# Changing a minibinder against a 2OG-Fe(II) oxygenase

The target is a 2OG-Fe(II) oxygenase from Streptomycetaceae, possibly one domain of the full protein. Its site consists mostly of loops and mixes aromatic, aliphatic and charged side chains.

Target sequence: MMDANANARVIGEPGQWAAIVSGLGPAVCAELVERCRSLDTVTPGVVGQKSLPDHRVGHSRLLPRSALFEDVYQLIRDAGETLNRRYFELDVTDIVKPPQFLEYVEGRGHFHWHNDYGLERPLSKRKLTVSIQLTDGRDYEGGDFEVFGTPQPMPRAQGSIVVLPAFVHHKVTSVTSGVRCALVGWLAGPQLR

Starting sequence of the 63-residue minibinder: SEKEMIKETLLLFFKDGESKLLRLYVKAVSKEYKIKIEGDILKVDLITKSGKKYEIILNEKDR

In silico complex, binder last:
Amino acid sequence: MMDANANARVIGEPGQWAAIVSGLGPAVCAELVERCRSLDTVTPGVVGQKSLPDHRVGHSRLLPRSALFEDVYQLIRDAGETLNRRYFELDVTDIVKPPQFLEYVEGRGHFHWHNDYGLERPLSKRKLTVSIQLTDGRDYEGGDFEVFGTPQPMPRAQGSIVVLPAFVHHKVTSVTSGVRCALVGWLAGPQLR
Amino acid sequence: SEKEMIKETLLLFFKDGESKLLRLYVKAVSKEYKIKIEGDILKVDLITKSGKKYEIILNEKDR
């Protein structure tokens, strides 16, 4: 499933985030973008803020659990579990909400500071966020993935996979030129006492 | 505000009985901290990684 990219390397800050820089090759990323663009779009919700034009993420698509996307589900599980063992040591189980394909378009592509744990009480079972950079970071401007308390943004190299505990606050800055495509998924887990 | 973001997250963990996540979260946002839980009351004193100091007191029943 995950291709062993010779340029892939692992970095991270224990308890906050980890990444597999260039974890997927460009051809895999391009194929995923094309495959996901065949899906129907949905408007992403912003908890506590009504859908305002200036605060929306561009286009969002849900990846159903099916044969067509089993490779993506497995990729998210593998990357999440691998980096979790080294950097976070949370108890995790499986994907329970469909992963999302996101397009952050020029002029509207952003997401304010949030965490993925506290969006709604049913979502409190999320323990890890897995974000996959599909667009070559040189093909758009802005659109930085920022983690709260970390001065440098997450890697922009195409195919990079970022994993963080779901309680870690993060954002995506406005895309000012081009389009940023990403896949985001979540691993659930039991209550941790 | 930053303080309110932190308070809301702490309250969710406290209400959900996620005591390990609560401690990991405070560690993740702070360079220095002290956590006390007494019954329904959570007290957190912290200095954020940017150097801001917050004193947070929450009741499990808060909204």

Nothing here is measured in a lab: the structures and the verdict on each change are computed predictions.

The starting binder meets the site with two helices and the loop between them. Helix 1 runs past target F148, H169, Y117 and R121, the loop lies by target Q191 and L192, and helix 2 returns across target F167. Each variant is compared with the parent sequence, meaning the best design up to that point.

## Variant 1

Q: Which label fits the predicted effect of F13W: beneficial, detrimental or neutral?

A: Detrimental, and strongly so. Binder F13, in helix 1, rests against target Y117 and F167. With tryptophan there, the binder cannot be placed reliably on the target. The larger ring may not fit this particular arrangement of the interface, though there are no dependable new contacts to confirm that. The starting design remains the parent sequence.

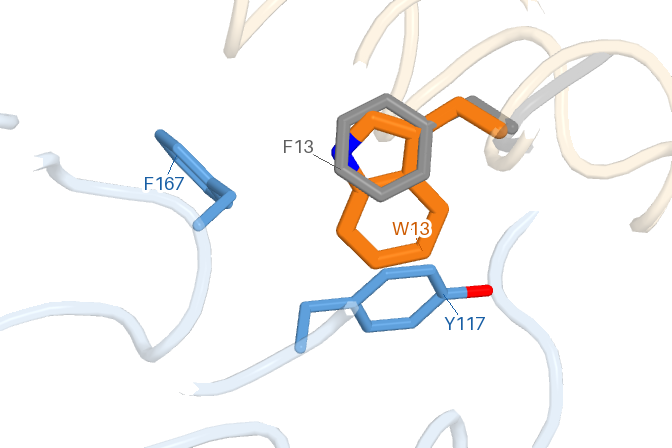
F13W is laid onto the earlier design's pose, with the old side chain in gray, the new one in orange, and target Y117 and F167 in blue. Dashes in these pictures mark polar contacts in a single prediction; the discussion ignores those that don't recur across predictions.

## Variant 2

Q: Is predicted binding to the target lower or higher after Y25I?

A: Much lower. Binder Y25, in helix 2, lies against target F167 and H169 and hydrogen-bonds to the histidine. The variant has no convincing bound arrangement. Isoleucine is hydrophobic but offers neither a flat ring nor a hydroxyl, so it probably gives up both the aromatic packing and the bond. Y25 stays.

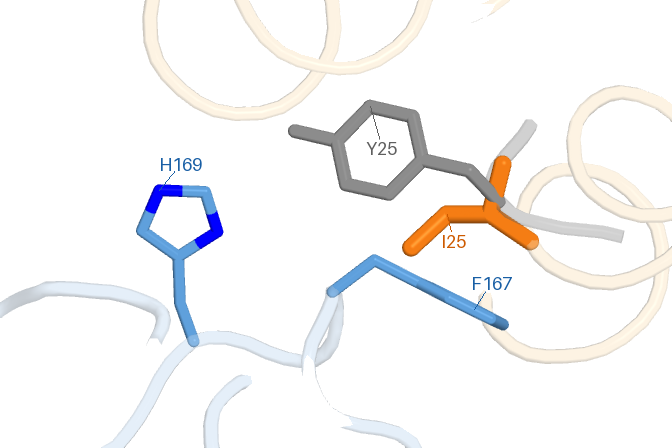
Y25I is shown with target F167 and H169.

## Variant 3

Q: How is L24Y expected to fare against the target compared with the parent sequence?

A: It fares better. Binder L24, in helix 2, touches target F167. Tyrosine keeps that contact, extends to target F88 and L90, and hydrogen-bonds to the backbone of F88. A long ring with a polar tip seems to suit a hydrophobic patch that has exposed backbone at its edge.

Elsewhere, binder M5 reaches target W113, binder I6 meets target F148, and binder E8 bonds to target H169. Binder T9, E18 and S19 each give up a polar link. L24Y enters the parent sequence.

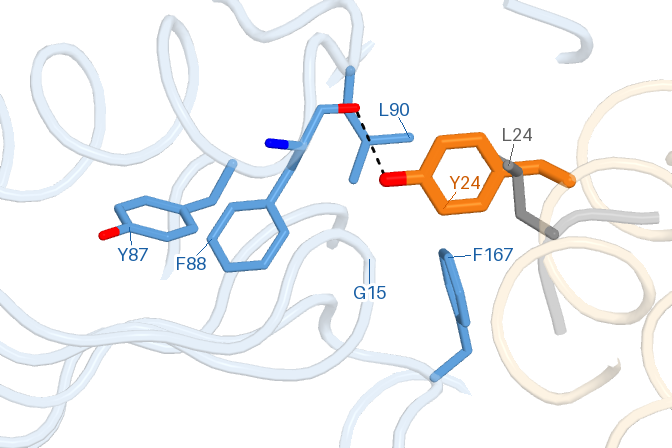
L24Y is shown with target G15, Y87, F88, L90 and F167.

## Variant 4

Q: Is predicted binding lost, preserved or gained with Y24N?

A: It declines sharply. Binder Y24 spans target F88, L90 and F167, whereas the asparagine variant finds no reliable placement. Asparagine can form hydrogen bonds, but it is probably too short and polar to cover this patch while reaching the backbone of target F88. Y24 is kept.

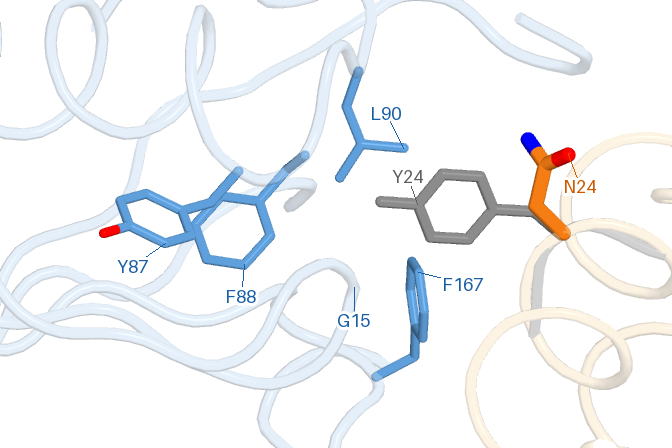
Y24N is laid onto the earlier design's pose beside target F88, L90 and F167.

## Variant 5

Q: Is A28G predicted to be harmful or helpful?

A: Very harmful, apparently. Binder A28, in helix 2, sits against target G15 and has a backbone hydrogen bond with target Q16. With glycine, the modelled complex becomes uncertain. Removing the methyl group could both undo a close fit and loosen the helix, since glycine makes the backbone more flexible. The change is dropped.

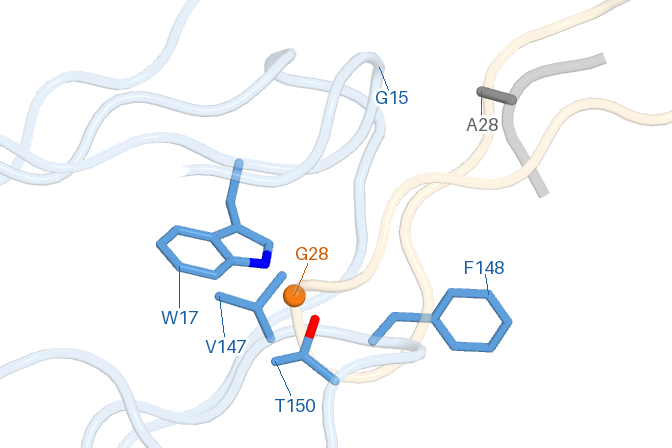
A28G is laid onto the earlier design's pose near target G15, W17 and F148.

## Variant 6

Q: Does M5D show enhanced predicted affinity over the parent sequence?

A: No, it is greatly diminished. Binder M5, in helix 1, nestles among target W113, F148 and H169, and no dependable complex emerges with aspartate. Flexible, nonpolar methionine suits such a cluster of rings, while a short, charged side chain is likely to be costly to bury there. M5 stays.

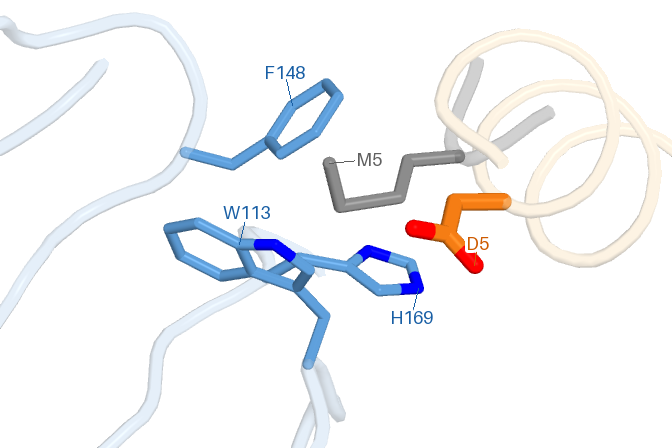
M5D is shown with target W113, F148 and H169.

## Variant 7

Q: Is the computed effect of M5H+D16M best labelled beneficial, detrimental or neutral?

A: Detrimental, by a wide margin. Both changes lie in helix 1. Histidine puts a more rigid, polar group where binder M5 meets target W113, F148 and H169. Methionine cannot reproduce the salt bridge from binder D16 to target R121, and is a poor substitute in its hydrogen bond to target Y117. The binder's placement becomes unreliable, and either change could be responsible. Neither is kept.

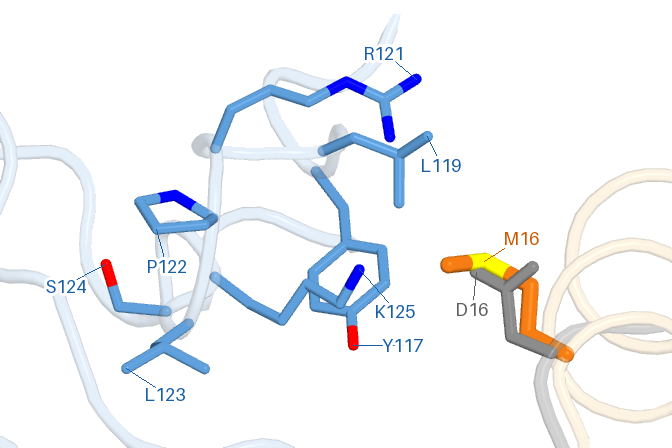
D16M is shown with target Y117, R121 and L123 among the surrounding residues.

## Variant 8

Q: After I6V+E18T, is modelled binding lower or higher?

A: Far lower. Binder I6, in helix 1, touches target F148, while binder E18, in the loop, contacts target L192 and bonds to its backbone. Both replacements are shorter and may fail to reach those partners. With no trustworthy structure for the variant, that remains a guess, and the two effects cannot be separated. The parent sequence stands.

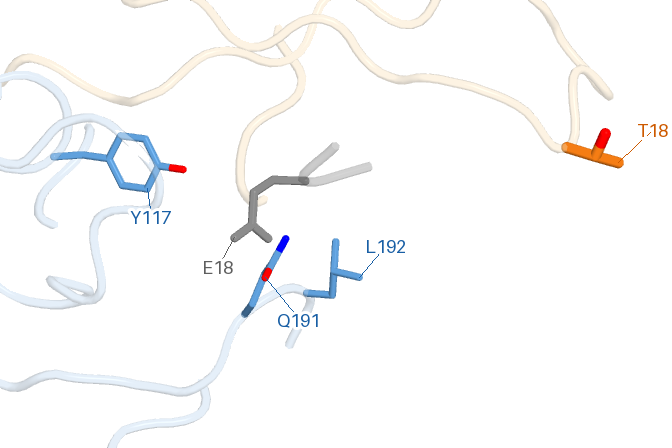
E18T is laid onto the earlier design's pose beside target Y117, Q191 and L192.

## Variant 9

Q: Briefly, how does E18Y+K20R fare in the prediction relative to the parent sequence?

A: It does better. Binder position 18 trades its contact with target L192 for tyrosine packing against target L123, Q191 and R193, with a hydrogen bond to R193. In helix 2, binder K20 only grazes target L192, but R20 lies along L192 and R193 and bonds to the latter backbone to backbone.

The binder also shifts, bringing its E8 and L12 against target L119 while losing hydrogen bonds to target H169 and Q16. Fuller coverage of the end of the target chain plausibly explains the gain, although neither change can be credited alone. Both join L24Y in the parent sequence.

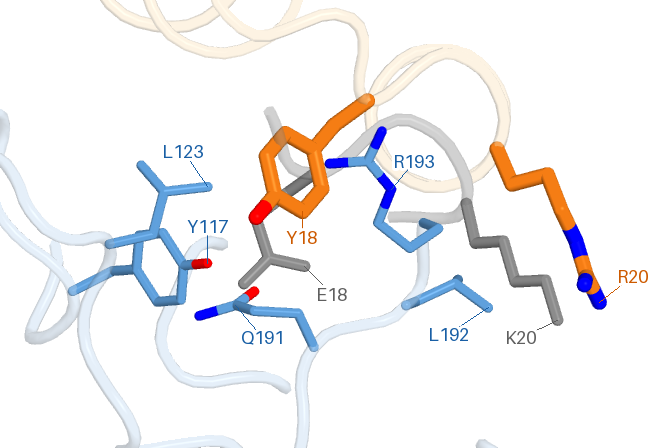
E18Y+K20R is shown with target Y117, L123, Q191, L192 and R193.

## Variant 10

Q: With Y24K, is binding expected to be lost, preserved or gained?

A: It falls steeply. Binder Y24 now covers target G15, L90, F167 and L192 and still bonds to the backbone of target F88. Lysine merely brushes target F88 and E89, and the binder moves. Length alone appears insufficient: a flexible, charged chain lacks the ring's broad packing surface. Y24 is retained.

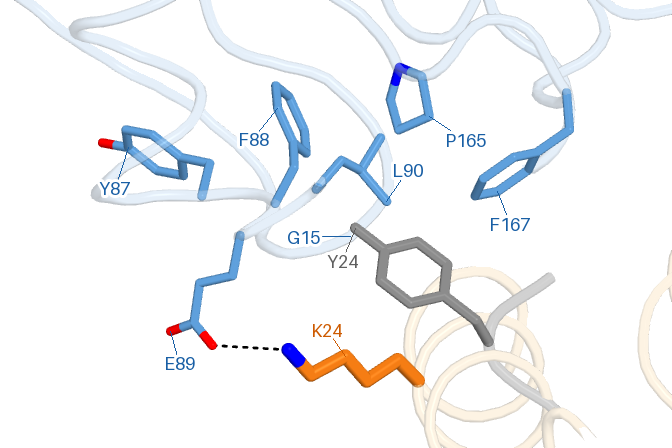
Y24K is shown with target G15, F88, E89, L90 and F167.

## Variant 11

Q: Is I6A+V29F harmful or helpful to predicted binding?

A: Harmful, apparently. Binder I6 and V29 reach target F148 from helices 1 and 2 respectively. Alanine leaves only a glancing contact, while phenylalanine keeps target F148 and adds Q16, G149 and V168. Meanwhile, binder E8, T9 and L12 lose their packing against target L119, H169 and L123. The added bulk may not make up for a less well seated helix 1, but neither change is tested alone. Both are discarded.

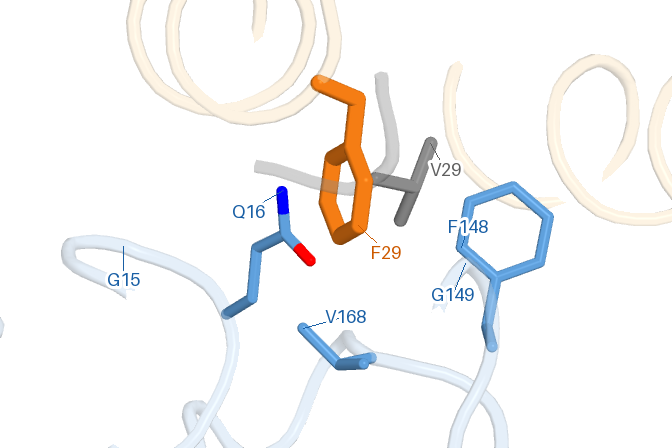
V29F is shown with target G15, Q16, F148, G149 and V168.

## Variant 12

Q: Does F13W show enhanced computed affinity over the current parent sequence?

A: Yes, it is enhanced. Here binder F13 touches only target Y117, and tryptophan exchanges that for target L123 and F167, apparently bridging the two hydrophobic side chains. Binder L21 gains a backbone bond to target L192, binder Y25 reaches target V168, and binder K49 forms a salt bridge with target E13. Binder K15 also no longer sits close to the like charge of target R121.

The same change does badly in variant 1. The background now carries L24Y+E18Y+K20R and sits differently on the target, which may give the larger ring room. F13W is carried forward.

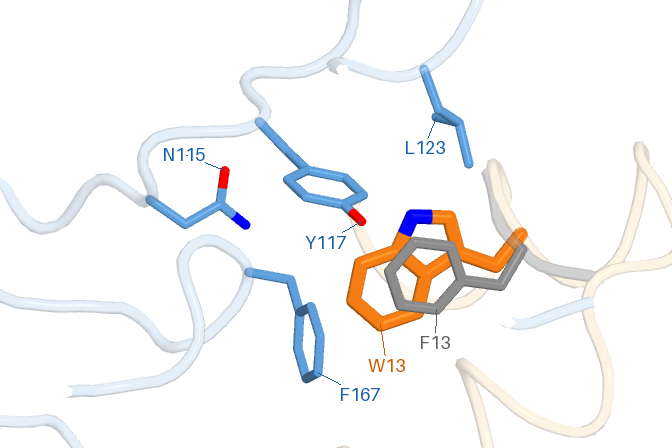
F13W is shown with target N115, Y117, L123 and F167.

## Variant 13

Q: Beneficial, detrimental or neutral: which describes the prediction for W13D+Y18D?

A: Detrimental. Binder D13 hydrogen-bonds to target Y117 but gives up the tryptophan's packing against target L123 and F167. Binder D18 makes no lasting contact, where tyrosine meets target L123, Q191 and R193. Nearby target arginines might seem to invite acidic residues, yet the loss of two large rings probably outweighs any attraction. The parent sequence is unchanged.

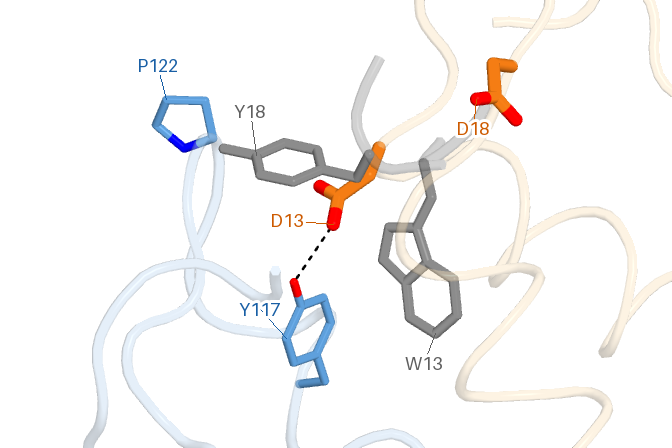
W13D+Y18D is shown near target Y117 and P122, with the old binder laid onto the new pose.

## Variant 14

Q: Is the expected binding lower or higher after R20K+Y24N?

A: Much lower. Binder K20 holds none of the arginine's contacts with target L192 and R193. Binder N24 touches target P14 instead of the patch around L90 and F167. The binder shifts, and its T9 and L12 now meet target F167. The result agrees with the poor showing of Y24N alone in variant 4, but the share due to R20K is unknown. Neither change is adopted.

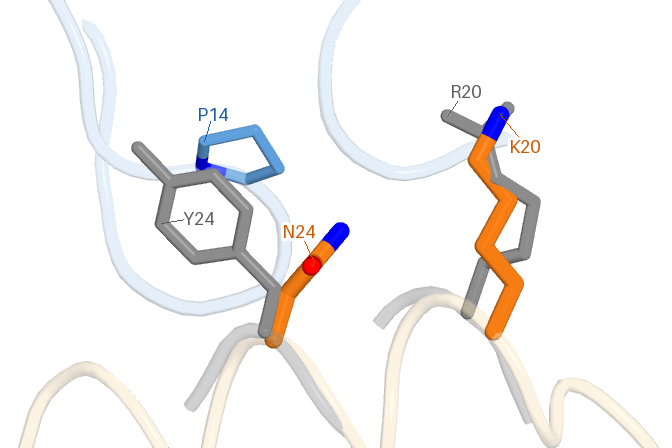
R20K+Y24N is shown near target P14, with the old binder laid onto the new pose.

## Variant 15

Q: In short, how is Y18N predicted to fare beside the parent sequence?

A: It fares far worse. Binder N18 still touches target R193 and bonds to the backbone of target L192, but lacks the tyrosine's bond to R193 and its packing against target L123 and Q191. Binder L12 also loses target R121 and L123. This single change suggests that a small hydrogen-bonding group cannot replace the ring. The contacts do not explain why it costs more than W13D+Y18D. Y18 stays.

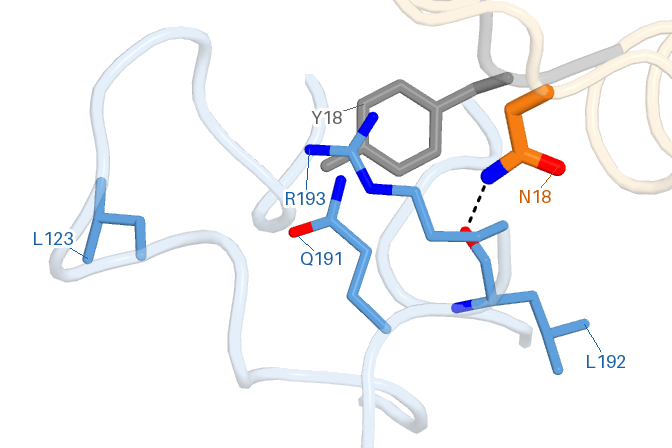
Y18N is shown with target L123, Q191, L192 and R193.

## Variant 16

Q: Is modelled binding lost, preserved or gained with W13L?

A: It drops heavily. Binder L13 keeps target F167 but no longer reaches target L123. The binder shifts, and along helix 1 its E2 loses a bond to target W113 while E8 and T9 lose packing against target L119 and H169. A new salt bridge from binder R20 to target E89 does not compensate. Leucine seems too small to span the surface that tryptophan covers, though size alone cannot explain the milder loss with W13D+Y18D. W13 is kept.

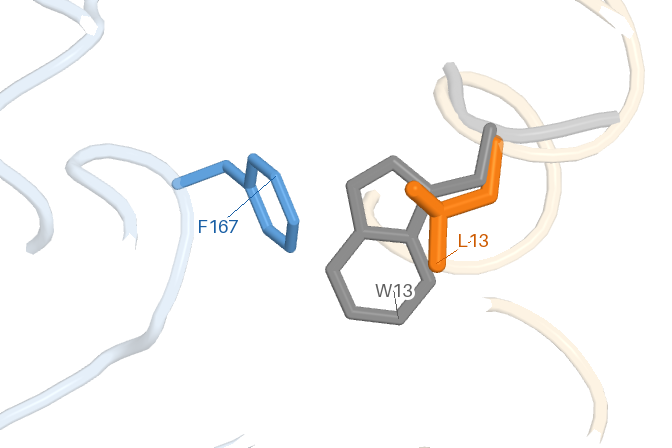
W13L is shown beside target F167, with the old binder laid onto the new pose.

## The final design and what this target wants

The best design is variant 12, which carries F13W+E18Y+K20R+L24Y. It is predicted to bind far better than the starting design, and its interface is modelled with confidence.

Final sequence: SEKEMIKETLLLWFKDGYSRLLRYYVKAVSKEYKIKIEGDILKVDLITKSGKKYEIILNEKDR

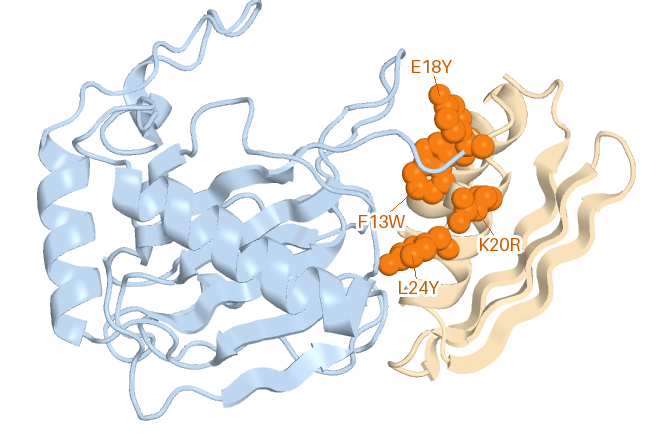
The whole final complex is shown with the target in pale blue, the binder in pale orange, and the side chains of F13W+E18Y+K20R+L24Y as orange spheres.

The predictions favor large aromatic side chains around target F167 and L123. Tyrosine at binder position 24 covers target L90 and F167 while bonding to the backbone of F88, and tyrosine at 25 combines packing with a bond to target H169. Tyrosine at binder position 18 meets target L123 and R193, accompanied by an arginine at 20 whose separate value is untested. Tryptophan is favored at binder position 13, but only in the background that holds the other three changes.

Toward target F148, the favored design keeps nonpolar binder residues M5, I6 and V29, with A28 fitting closely against target G15. It also keeps binder D16 paired with target R121, although positions 6, 16 and 29 are never changed alone.

The predictions argue against replacing the interface rings with small polar, charged or aliphatic side chains, putting an acid at binder position 5, or placing glycine at 28. They also show that a change disfavored in one background can be favored once its neighbors and the binder's position have changed.